Scientist: The target is bacterial 2-C-methyl-D-erythritol 2,4-cyclodiphosphate synthase, an enzyme of isoprenoid precursor synthesis. Its site combines loops and helices bearing both acidic and hydrophobic side chains.

The target sequence is: MKIRVGHGYDVHRWGSDKPLILGGVEIEHHQGLVAHSDGDVVLHAVTDAVLGALALGDIGQHFPDTDERYAGADSAELLSHAVSLCQEKEFKTGNIDVTIVAQAPKMAPHIDDMRSSIAQCLKTCIDNVNVKATTTEKLGFVGREEGIACHAVVLMESF

The starting minibinder, 64 residues long, is: NEELKKLKAARIAVRKEYRYIKFNGYGFKPGKGFYFYDEKDKKKAESLYQEYLALYKKVRKLLQ

Predicted structure:
């Protein structure tokens, strides 16, 4: 059995009138994130982690904003496609640990729904998916509520 | 706040139906990219997404 580690990191600016979607879950908040897509910074970080584990580059290389073939795709569909690329190489998800770095809103009520959504995309069981959130104690761009960030660390395992 | 409860429930239901159509009727093909298998599903998903955004805005107004 081969094991590969991947890391993803993504940041989005606050300031849209779009719904806030994180980890596939709509979260009630007074504003959304600025993005060409649904703005799901969590699923973007997970996608980068999955691609990185197989040395397949990043989300921007696979799904350029300028490519009409990917227009209209939600972040969950981009992730599902990245997972299919890993499956073609005979790798599956081992486990994943996700950290949302945000001053607000509170993430705790939504954690289990995010875990469920991510597990569905990764084709793994919920016990392999952890999601946690932290503030930066009002420090930096996250603390000034200029944006939010997400880290994802994944183990991919050969069949 | 019964109006708000009804609007939130409708918003959730519409988003769920939208995601169901995307999950079951939307695929990827090399050379073509992402696409709906059936044009009827495409039109339905586009309509549901606009309805979702309208419900989202209504709920947001009531929370201000």
């Amino acid at each position: 059995m081969k094991i590969r580690v991947g890391h993803g990191y993504d940041v989005h600016r606050w300031g849209s009138d779009k719904p806030l979607i994180l980890g596939g879950v709509e979260i009630e908040h007074h504003q959304g994130l600025v993005a060409h897509s649904d703005g799901d910074v969590v699923l973007h970080a997970v996608t980068d982690a999955v691609l990185g584990a197989l040395a397949l580059g990043d989300i921007g290389q696979h799904f350029p904003d300028t490519d009409e073939r990917y227009a209209g795709a939600d972040s969950a569909e981009l992730l599902s496609h990245a997972v299919s690329l890993c499956q073609e190489k005979e790798f599956k998800t081992g486990n994943i640990d996700v950290t949302i770095v945000a001053q607000a809103p509170k993430m705790a009520p939504h954690i289990d729904d995010m875990r469920s959504s991510i597990a569905q995309c990764l084709k793994t069981c919920i016990d392999n998916v952890n999601v946690k959130a932290t503030t930066t104690e009002k420090l930096g761009f996250v603390g000034r509520e200029e944006g939010i960030a997400c880290h994802a660390v994944v183990l991919m395992e050969s069949f | 706040n019964e109006e708000l409860k009804k609007l939130k429930a409708a918003r959730i239901a519409v988003r769920k139906e939208y995601r169901y159509i995307k999950f079951n009727g939307y695929g990827f093909k090399p050379g073509k990219g992402f696409y709906f298998y059936d044009e009827k599903d495409k039109k339905k998903a586009e309509s549901l997404y606009q309805e979702y955004l309208a419900l989202y805005k209504k709920v947001r107004k009531l929370l201000q």

Colleague: All the structures and outcomes here are computed predictions, untested by experiment. Substitutions are always in the binder, and each mutant is compared with its parent, the best design so far.

Scientist: Would you keep or drop Arg19 to Ser, in the first helix?

Colleague: Drop it; predicted binding suffers. Arg19 only grazes target Gly24 and Ser117, and the mutant cannot be placed reliably, so the contacts don't explain the loss.

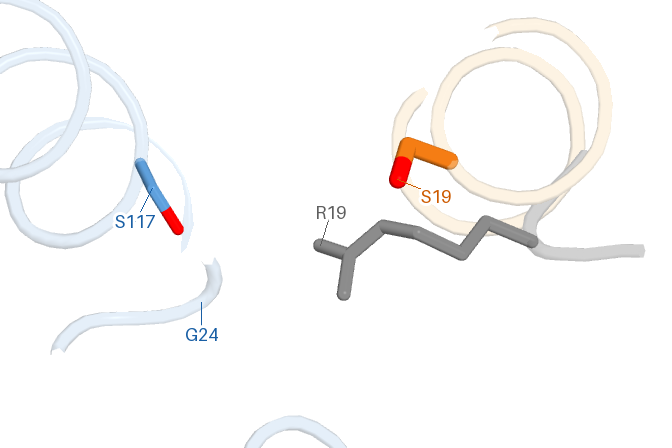
Arg19 to Ser near target Gly24 and Ser117, with the old side chain gray, the new one orange and target residues blue. Each close-up shows one of several predicted models, with close polar atoms joined by dashes; a bond that most other predictions lack is treated as absent in the text.

Scientist: Any benefit from Phe34 to Arg, Tyr52 to Arg and Tyr56 to His together?

Colleague: None; they are a large predicted liability. In the parent's second strand, Phe34 nestles among target Phe63, Tyr70, Ala73, Glu77, Leu78 and His81, while both second-helix tyrosines lie against target Pro19. The mutant's position is uncertain, but losing these rings plausibly weakens both hydrophobic patches.

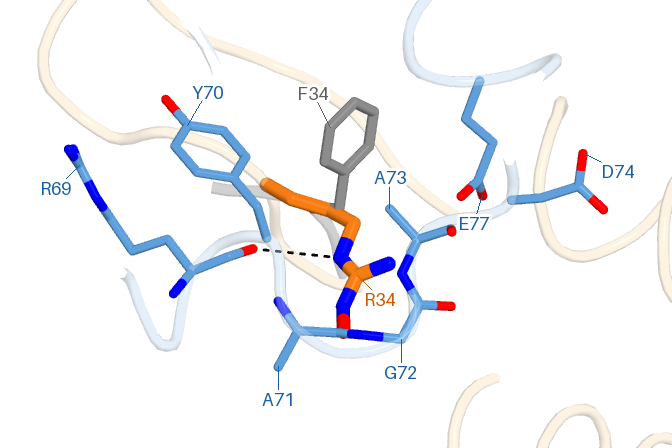
Phe34 to Arg near target Arg69, Tyr70, Ala73 and Glu77.

Scientist: Any penalty from Lys8 to Asn, Gly33 to Asp and Tyr56 to Asn?

Colleague: Yes, a large predicted penalty, with no dependable binding geometry. In the parent, first-helix Lys8 forms a salt bridge with target Glu28, Gly33 brushes target Arg69, and Tyr56 covers target Lys18 and Pro19. Asparagine supplies neither charge nor ring, though no single substitution can be blamed.

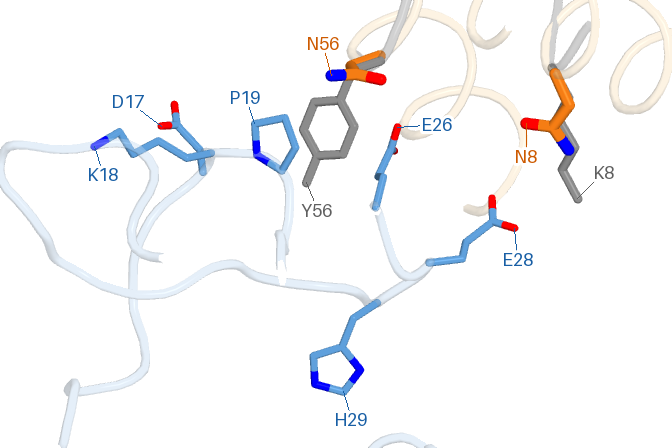
Tyr56 to Asn and Lys8 to Asn, laid onto the parent's pose, near target Lys18, Pro19 and Glu28.

Scientist: Would you keep Arg11 to Lys with Tyr52 to Met?

Colleague: Drop the pair; modelled binding suffers badly. First-helix Arg11 and Tyr52 both hold target Glu26, by a salt bridge and a hydrogen bond respectively. Lysine retains the charge, whereas methionine lacks the hydroxyl, which may matter, but the mutant's contacts are unresolved.

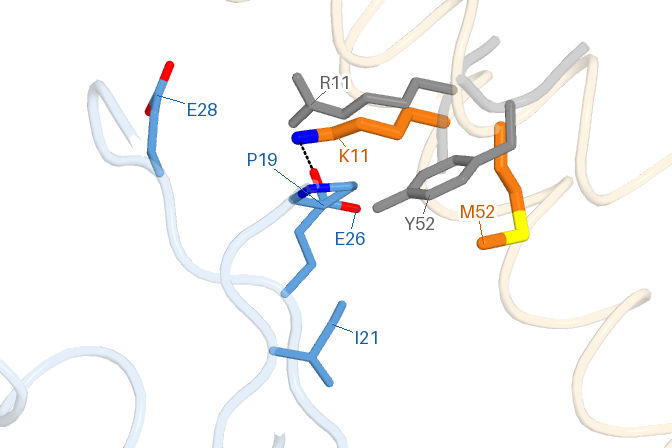
Tyr52 to Met and Arg11 to Lys near target Pro19, Ile21, Glu26 and Glu28.

Scientist: Any benefit from Phe34 to Asn alone?

Colleague: None; it's a predicted liability. Asparagine hydrogen-bonds to target His81, but the ring's packing and the backbone hydrogen bond to target Arg69 disappear. New contacts elsewhere, including a salt bridge from Arg19 to target Asp74, apparently cannot compensate for the vacated pocket.

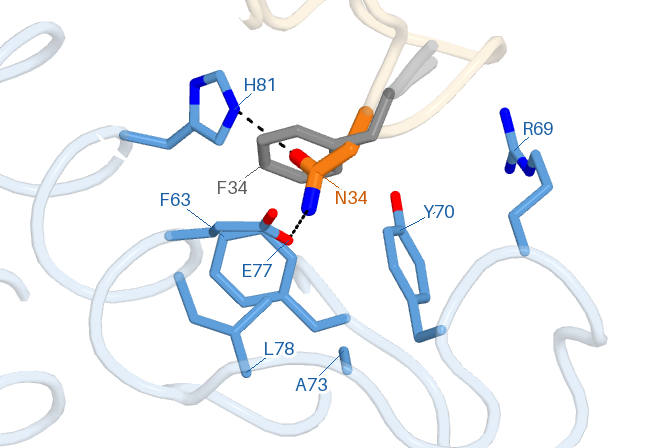
Phe34 to Asn among target Phe63, Tyr70, Leu78 and His81.

Scientist: Any penalty from Arg15 to Leu with Tyr56 to Trp?

Colleague: Yes, a predicted penalty. Tryptophan still covers target Lys18 and Pro19 and reaches Asp17. In the first helix, however, leucine loses arginine's hydrogen bond to the target Gly24 backbone, and Arg11 stops packing against target Glu26. Either substitution could be responsible.

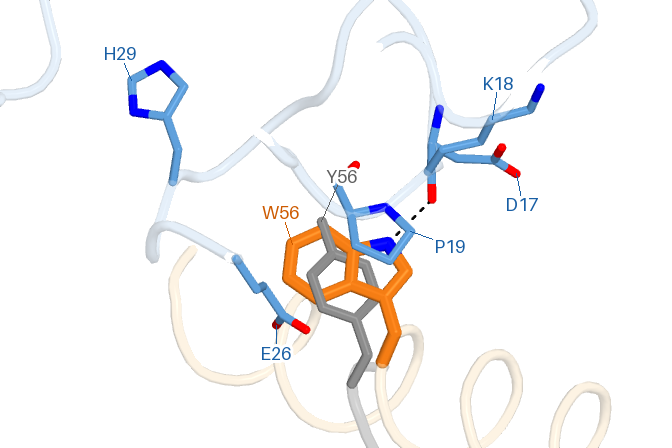
Tyr56 to Trp near target Asp17, Lys18 and Pro19.

Scientist: Keep or drop the combination of Phe28 to Asn, Lys32 to Glu and Tyr56 to Lys?

Colleague: Drop it; binding is expected to weaken. First-strand Phe28 rests against target Tyr70 and His81, while second-strand Lys32 hardly reaches target Arg69. Removing the rings at 28 and 56 may cost packing, although the mutant has no trustworthy placement.

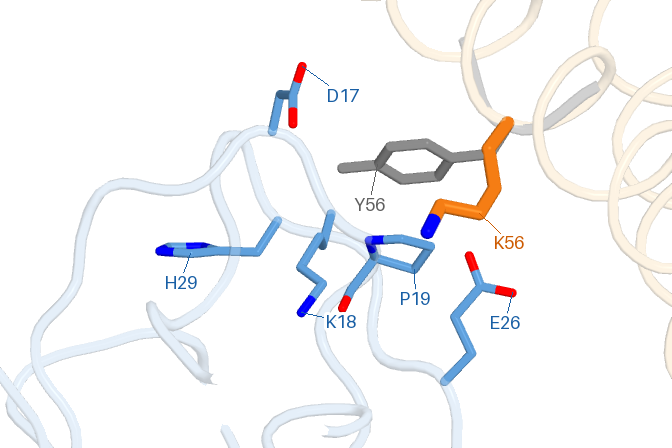
Tyr56 to Lys, laid onto the parent's pose, near target Asp17, Lys18 and Pro19.

Scientist: Does Arg19 to Met bring any benefit?

Colleague: None; it's a predicted liability, and the binding geometry becomes uncertain. Both serine and methionine fall short here, hinting that arginine's charge or hydrogen bonding matters more than its faint contacts suggest.

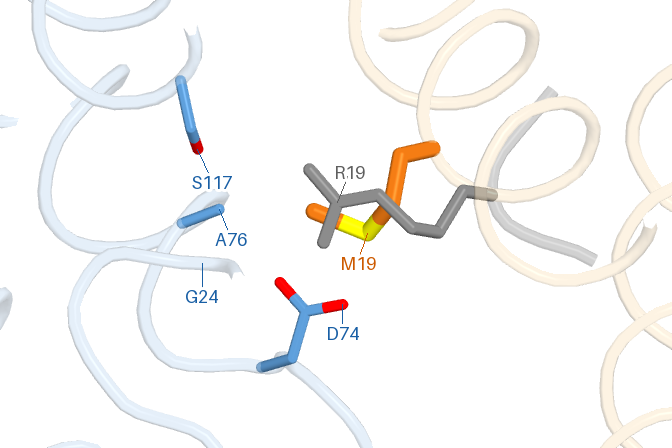
Arg19 to Met near target Gly24, Asp74, Ala76 and Ser117.

Scientist: Any penalty from Arg11 to Met with Gly31 to Lys?

Colleague: Yes, a heavy one in the prediction, which leaves the binder's position unsettled. Methionine cannot make Arg11's salt bridge to target Glu26. Gly31 only skims target Arg69, but replacing a loop glycine could strain the backbone, so both remain suspects.

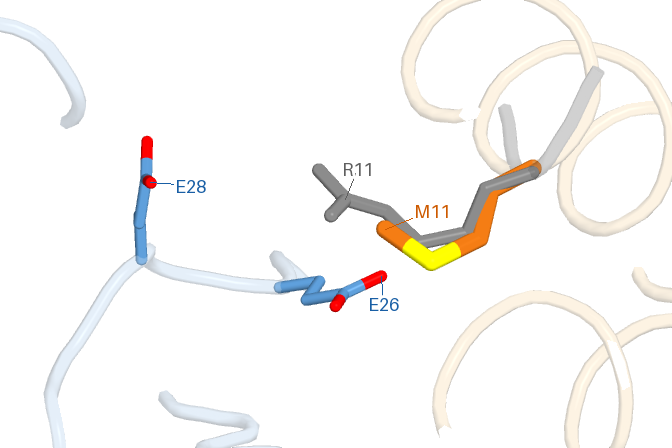
Arg11 to Met near target Glu26 and Glu28.

Scientist: Would you keep Arg15 to Tyr, Phe28 to His and Tyr56 to Arg together?

Colleague: Drop them; computed binding suffers. They replace the arginine bonded to target Gly24 and put more polar side chains at two packing positions. Without reliable new contacts, the cause stays open.

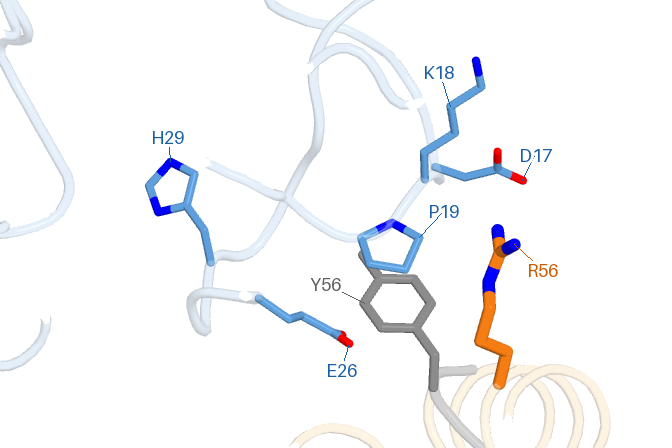
Tyr56 to Arg near target Asp17, Lys18 and Pro19.

Scientist: Any benefit from Tyr56 to Phe?

Colleague: Yes, a predicted benefit, and this becomes the parent. The ring stays against target Lys18 and Pro19 while giving up the hydrogen bond to the Lys18 backbone. Elsewhere, Arg15 gains packing against target Ile21, and Arg60 loses its bond to target His30. The ring seems to be the useful part, and the hydroxyl dispensable.

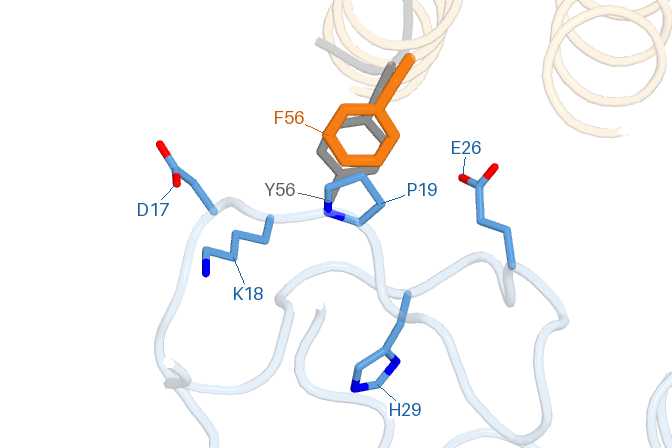
Tyr56 to Phe near target Asp17, Lys18 and Pro19.

Scientist: Any penalty from Arg15 to Tyr alone?

Colleague: Yes, a large predicted penalty. Tyrosine still touches target Ile21 but loses the hydrogen bond to the Gly24 backbone, and Arg19 lets go of target Gly24 and Ser117. Arginine's flexible reach probably suits that backbone better than a rigid ring does.

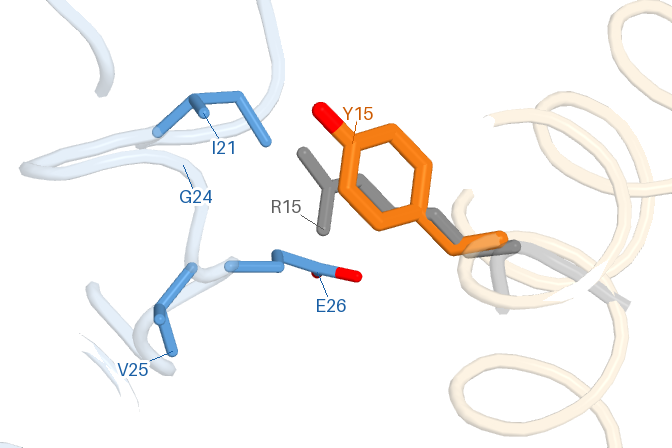
Arg15 to Tyr near target Ile21, Gly24, Val25 and Glu26.

Scientist: Keep or drop Lys8 to Phe with Phe23 to Leu, both in the first helix?

Colleague: Drop them; predicted binding falls sharply. Leucine preserves Phe23's contact with target Gln120, while Phe8 meets target Glu28 without a salt bridge. Tyr26 and Arg60 also lose contacts with target Ala73 and Asp17 respectively. The missing charge is a plausible cause, but it isn't isolated.

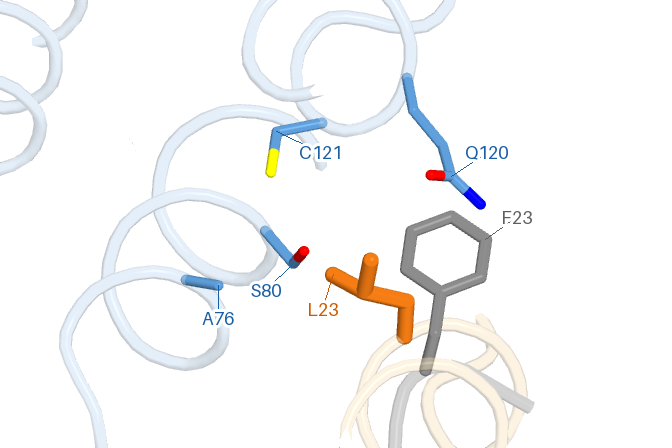
Phe23 to Leu near target Ala76, Ser80, Gln120 and Cys121.

Scientist: Any benefit from Lys8 to Arg, Phe23 to Met and Tyr26 to Lys?

Colleague: Yes, a large predicted benefit, and all three pass into the parent. Arg8 keeps the salt bridge to target Glu28, and Met23 trades target Gln120 for Ala76 and Glu77. On the first strand, Lys26 lies against Glu77 as tyrosine did and adds a salt bridge. Neighboring contacts shift too, with Arg11 gaining packing against target Glu28 and Arg19 losing its bond to target Ser117. Better charge matching and a more pliable side chain at 23 may both help, but the credit belongs to the set.

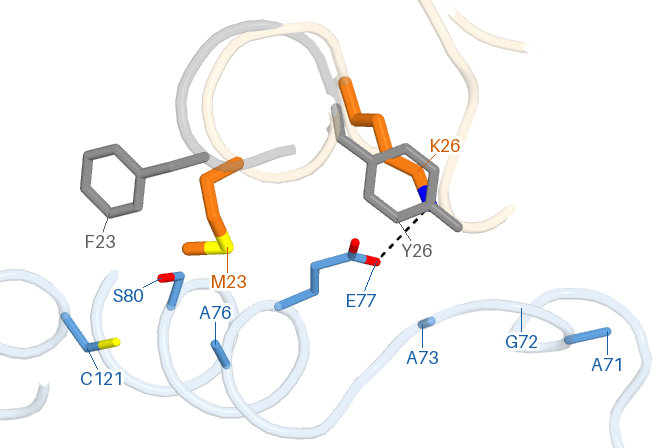
Tyr26 to Lys and Phe23 to Met near target Ala73, Ala76, Glu77 and Ser80.

Scientist: Any penalty from Arg60 to Trp, in the second helix?

Colleague: None predicted, and no bonus either, so the parent stays. Arginine's hydrogen bonds to the backbone of target Asp17 and His29 give way to glancing contact with His29 and His30, while Lys22 gains packing against target Asp74. Those bonds may contribute little overall.

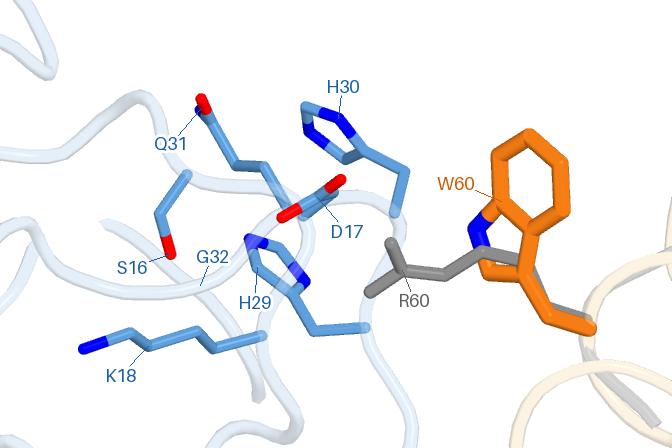
Arg60 to Trp near target Asp17, His29 and His30.

Scientist: Would you keep Leu53 to Gln, in the same helix?

Colleague: Drop it; modelled binding suffers. Leucine sits against target Pro19, which glutamine scarcely reaches, and Phe34 loses its backbone bond to target Arg69. Proline's nonpolar ring probably prefers a hydrophobic neighbor.

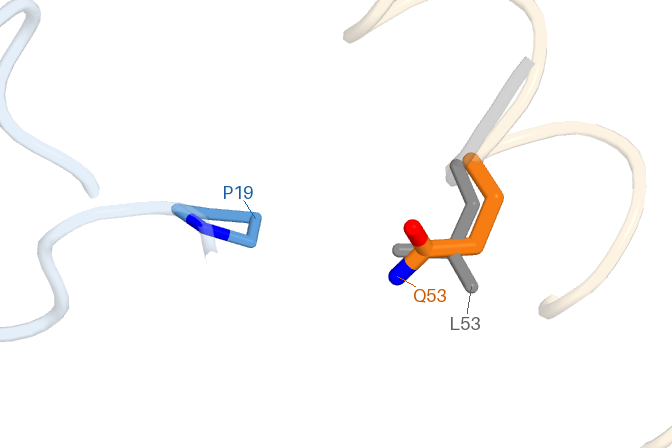
Leu53 to Gln near target Pro19.

Scientist: Any benefit from Lys29 to Ser in the first strand, with Glu51 to Arg in the second helix?

Colleague: Yes, a predicted benefit, making this the parent. Neither position contacts the target steadily, before or after, so direct contacts don't explain it. The effect may be indirect: Arg15 regains packing against target Ile21, and the backbone of binder Pro30 gains a hydrogen bond to target Arg69.

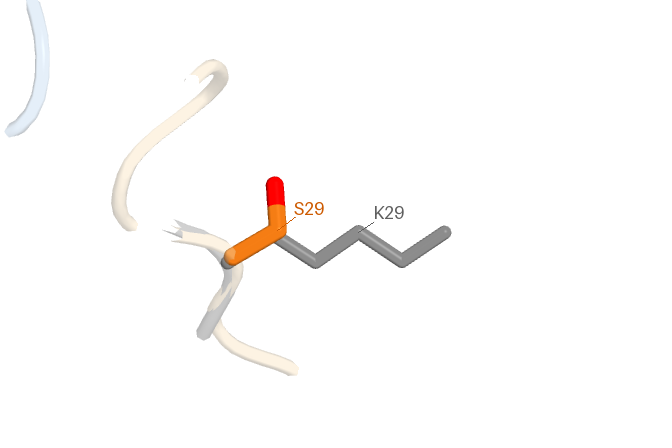
Lys29 to Ser, with no target residue close enough to be drawn.

Scientist: Any penalty from Arg11 to Lys alone?

Colleague: No predicted penalty or bonus, so Arg11 stays. Lysine keeps the salt bridges to target Glu26 and Glu28, although some packing is lost, suggesting that charge is the main requirement. That casts suspicion on Tyr52 to Met in the earlier pair, albeit in a different parent.

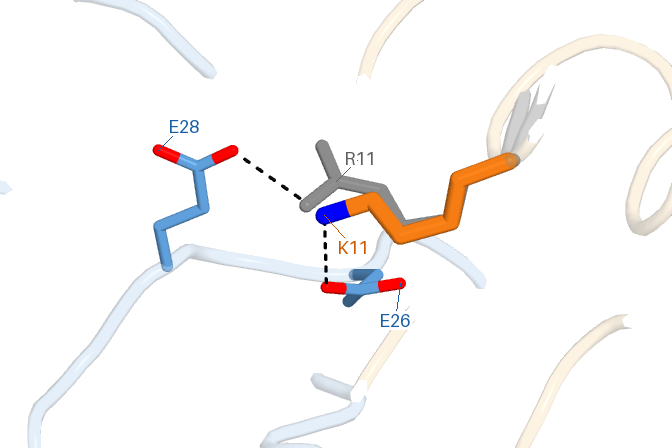
Arg11 to Lys near target Glu26 and Glu28.

Scientist: Keep or drop Lys32 to Glu alone?

Colleague: Either way; predicted binding hardly shifts, and the parent stands. Both side chains merely brush target Arg69, probably too loosely for the charge reversal to matter.

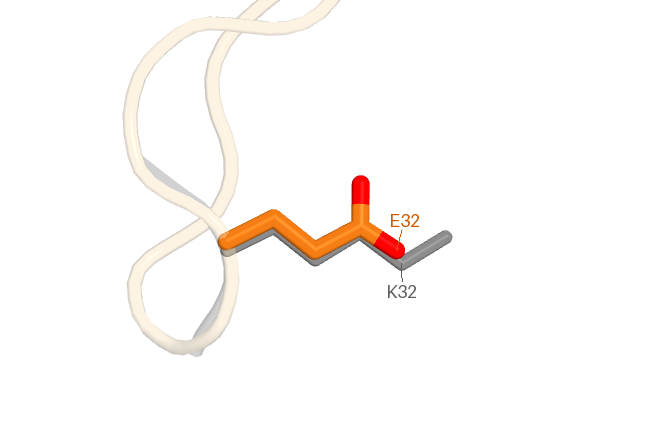
Lys32 to Glu, with no target residue close enough to be drawn.

Scientist: Which design is best overall?

Colleague: The one carrying Lys8 to Arg, Phe23 to Met, Tyr26 to Lys, Lys29 to Ser, Glu51 to Arg and Tyr56 to Phe. It is predicted to bind far better than the starting design, with a confidently modelled interface.

Its sequence is: NEELKKLRAARIAVRKEYRYIKMNGKGFSPGKGFYFYDEKDKKKAESLYQRYLALFKKVRKLLQ

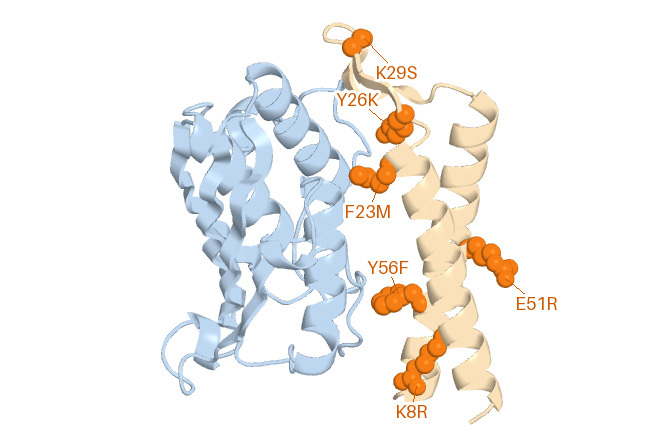
The whole final complex, with the target pale blue, the binder pale orange and side chains that differ from the start as orange spheres.

Scientist: So what does this target want from a binder?

Colleague: The predictions favor two hydrophobic anchors supported by positive charge. One anchor is Phe34 with Phe28, against target Tyr70 and His81. The other is Tyr52, Leu53 and Phe56 around target Pro19, with Tyr52 also hydrogen-bonding to target Glu26.

Basic side chains at binder positions 8 and 11 meet the target's Glu26 and Glu28 patch, and lysine serves about as well as arginine at 11. Binder Lys22 and Lys26 pair with target Glu77, with Met23 packed alongside, while Tyr18 and Lys22 engage target Asp74, though neither of those two is varied here. Arginine is favored at 15 and 19, where it can hydrogen-bond to the target Gly24 backbone.

Binder positions 32 and 60 look tolerant. The predictions argue against polar replacements for Phe34 or Leu53, swapping out Arg15 or Arg19, and, less directly, removing positive charge opposite the target's glutamates.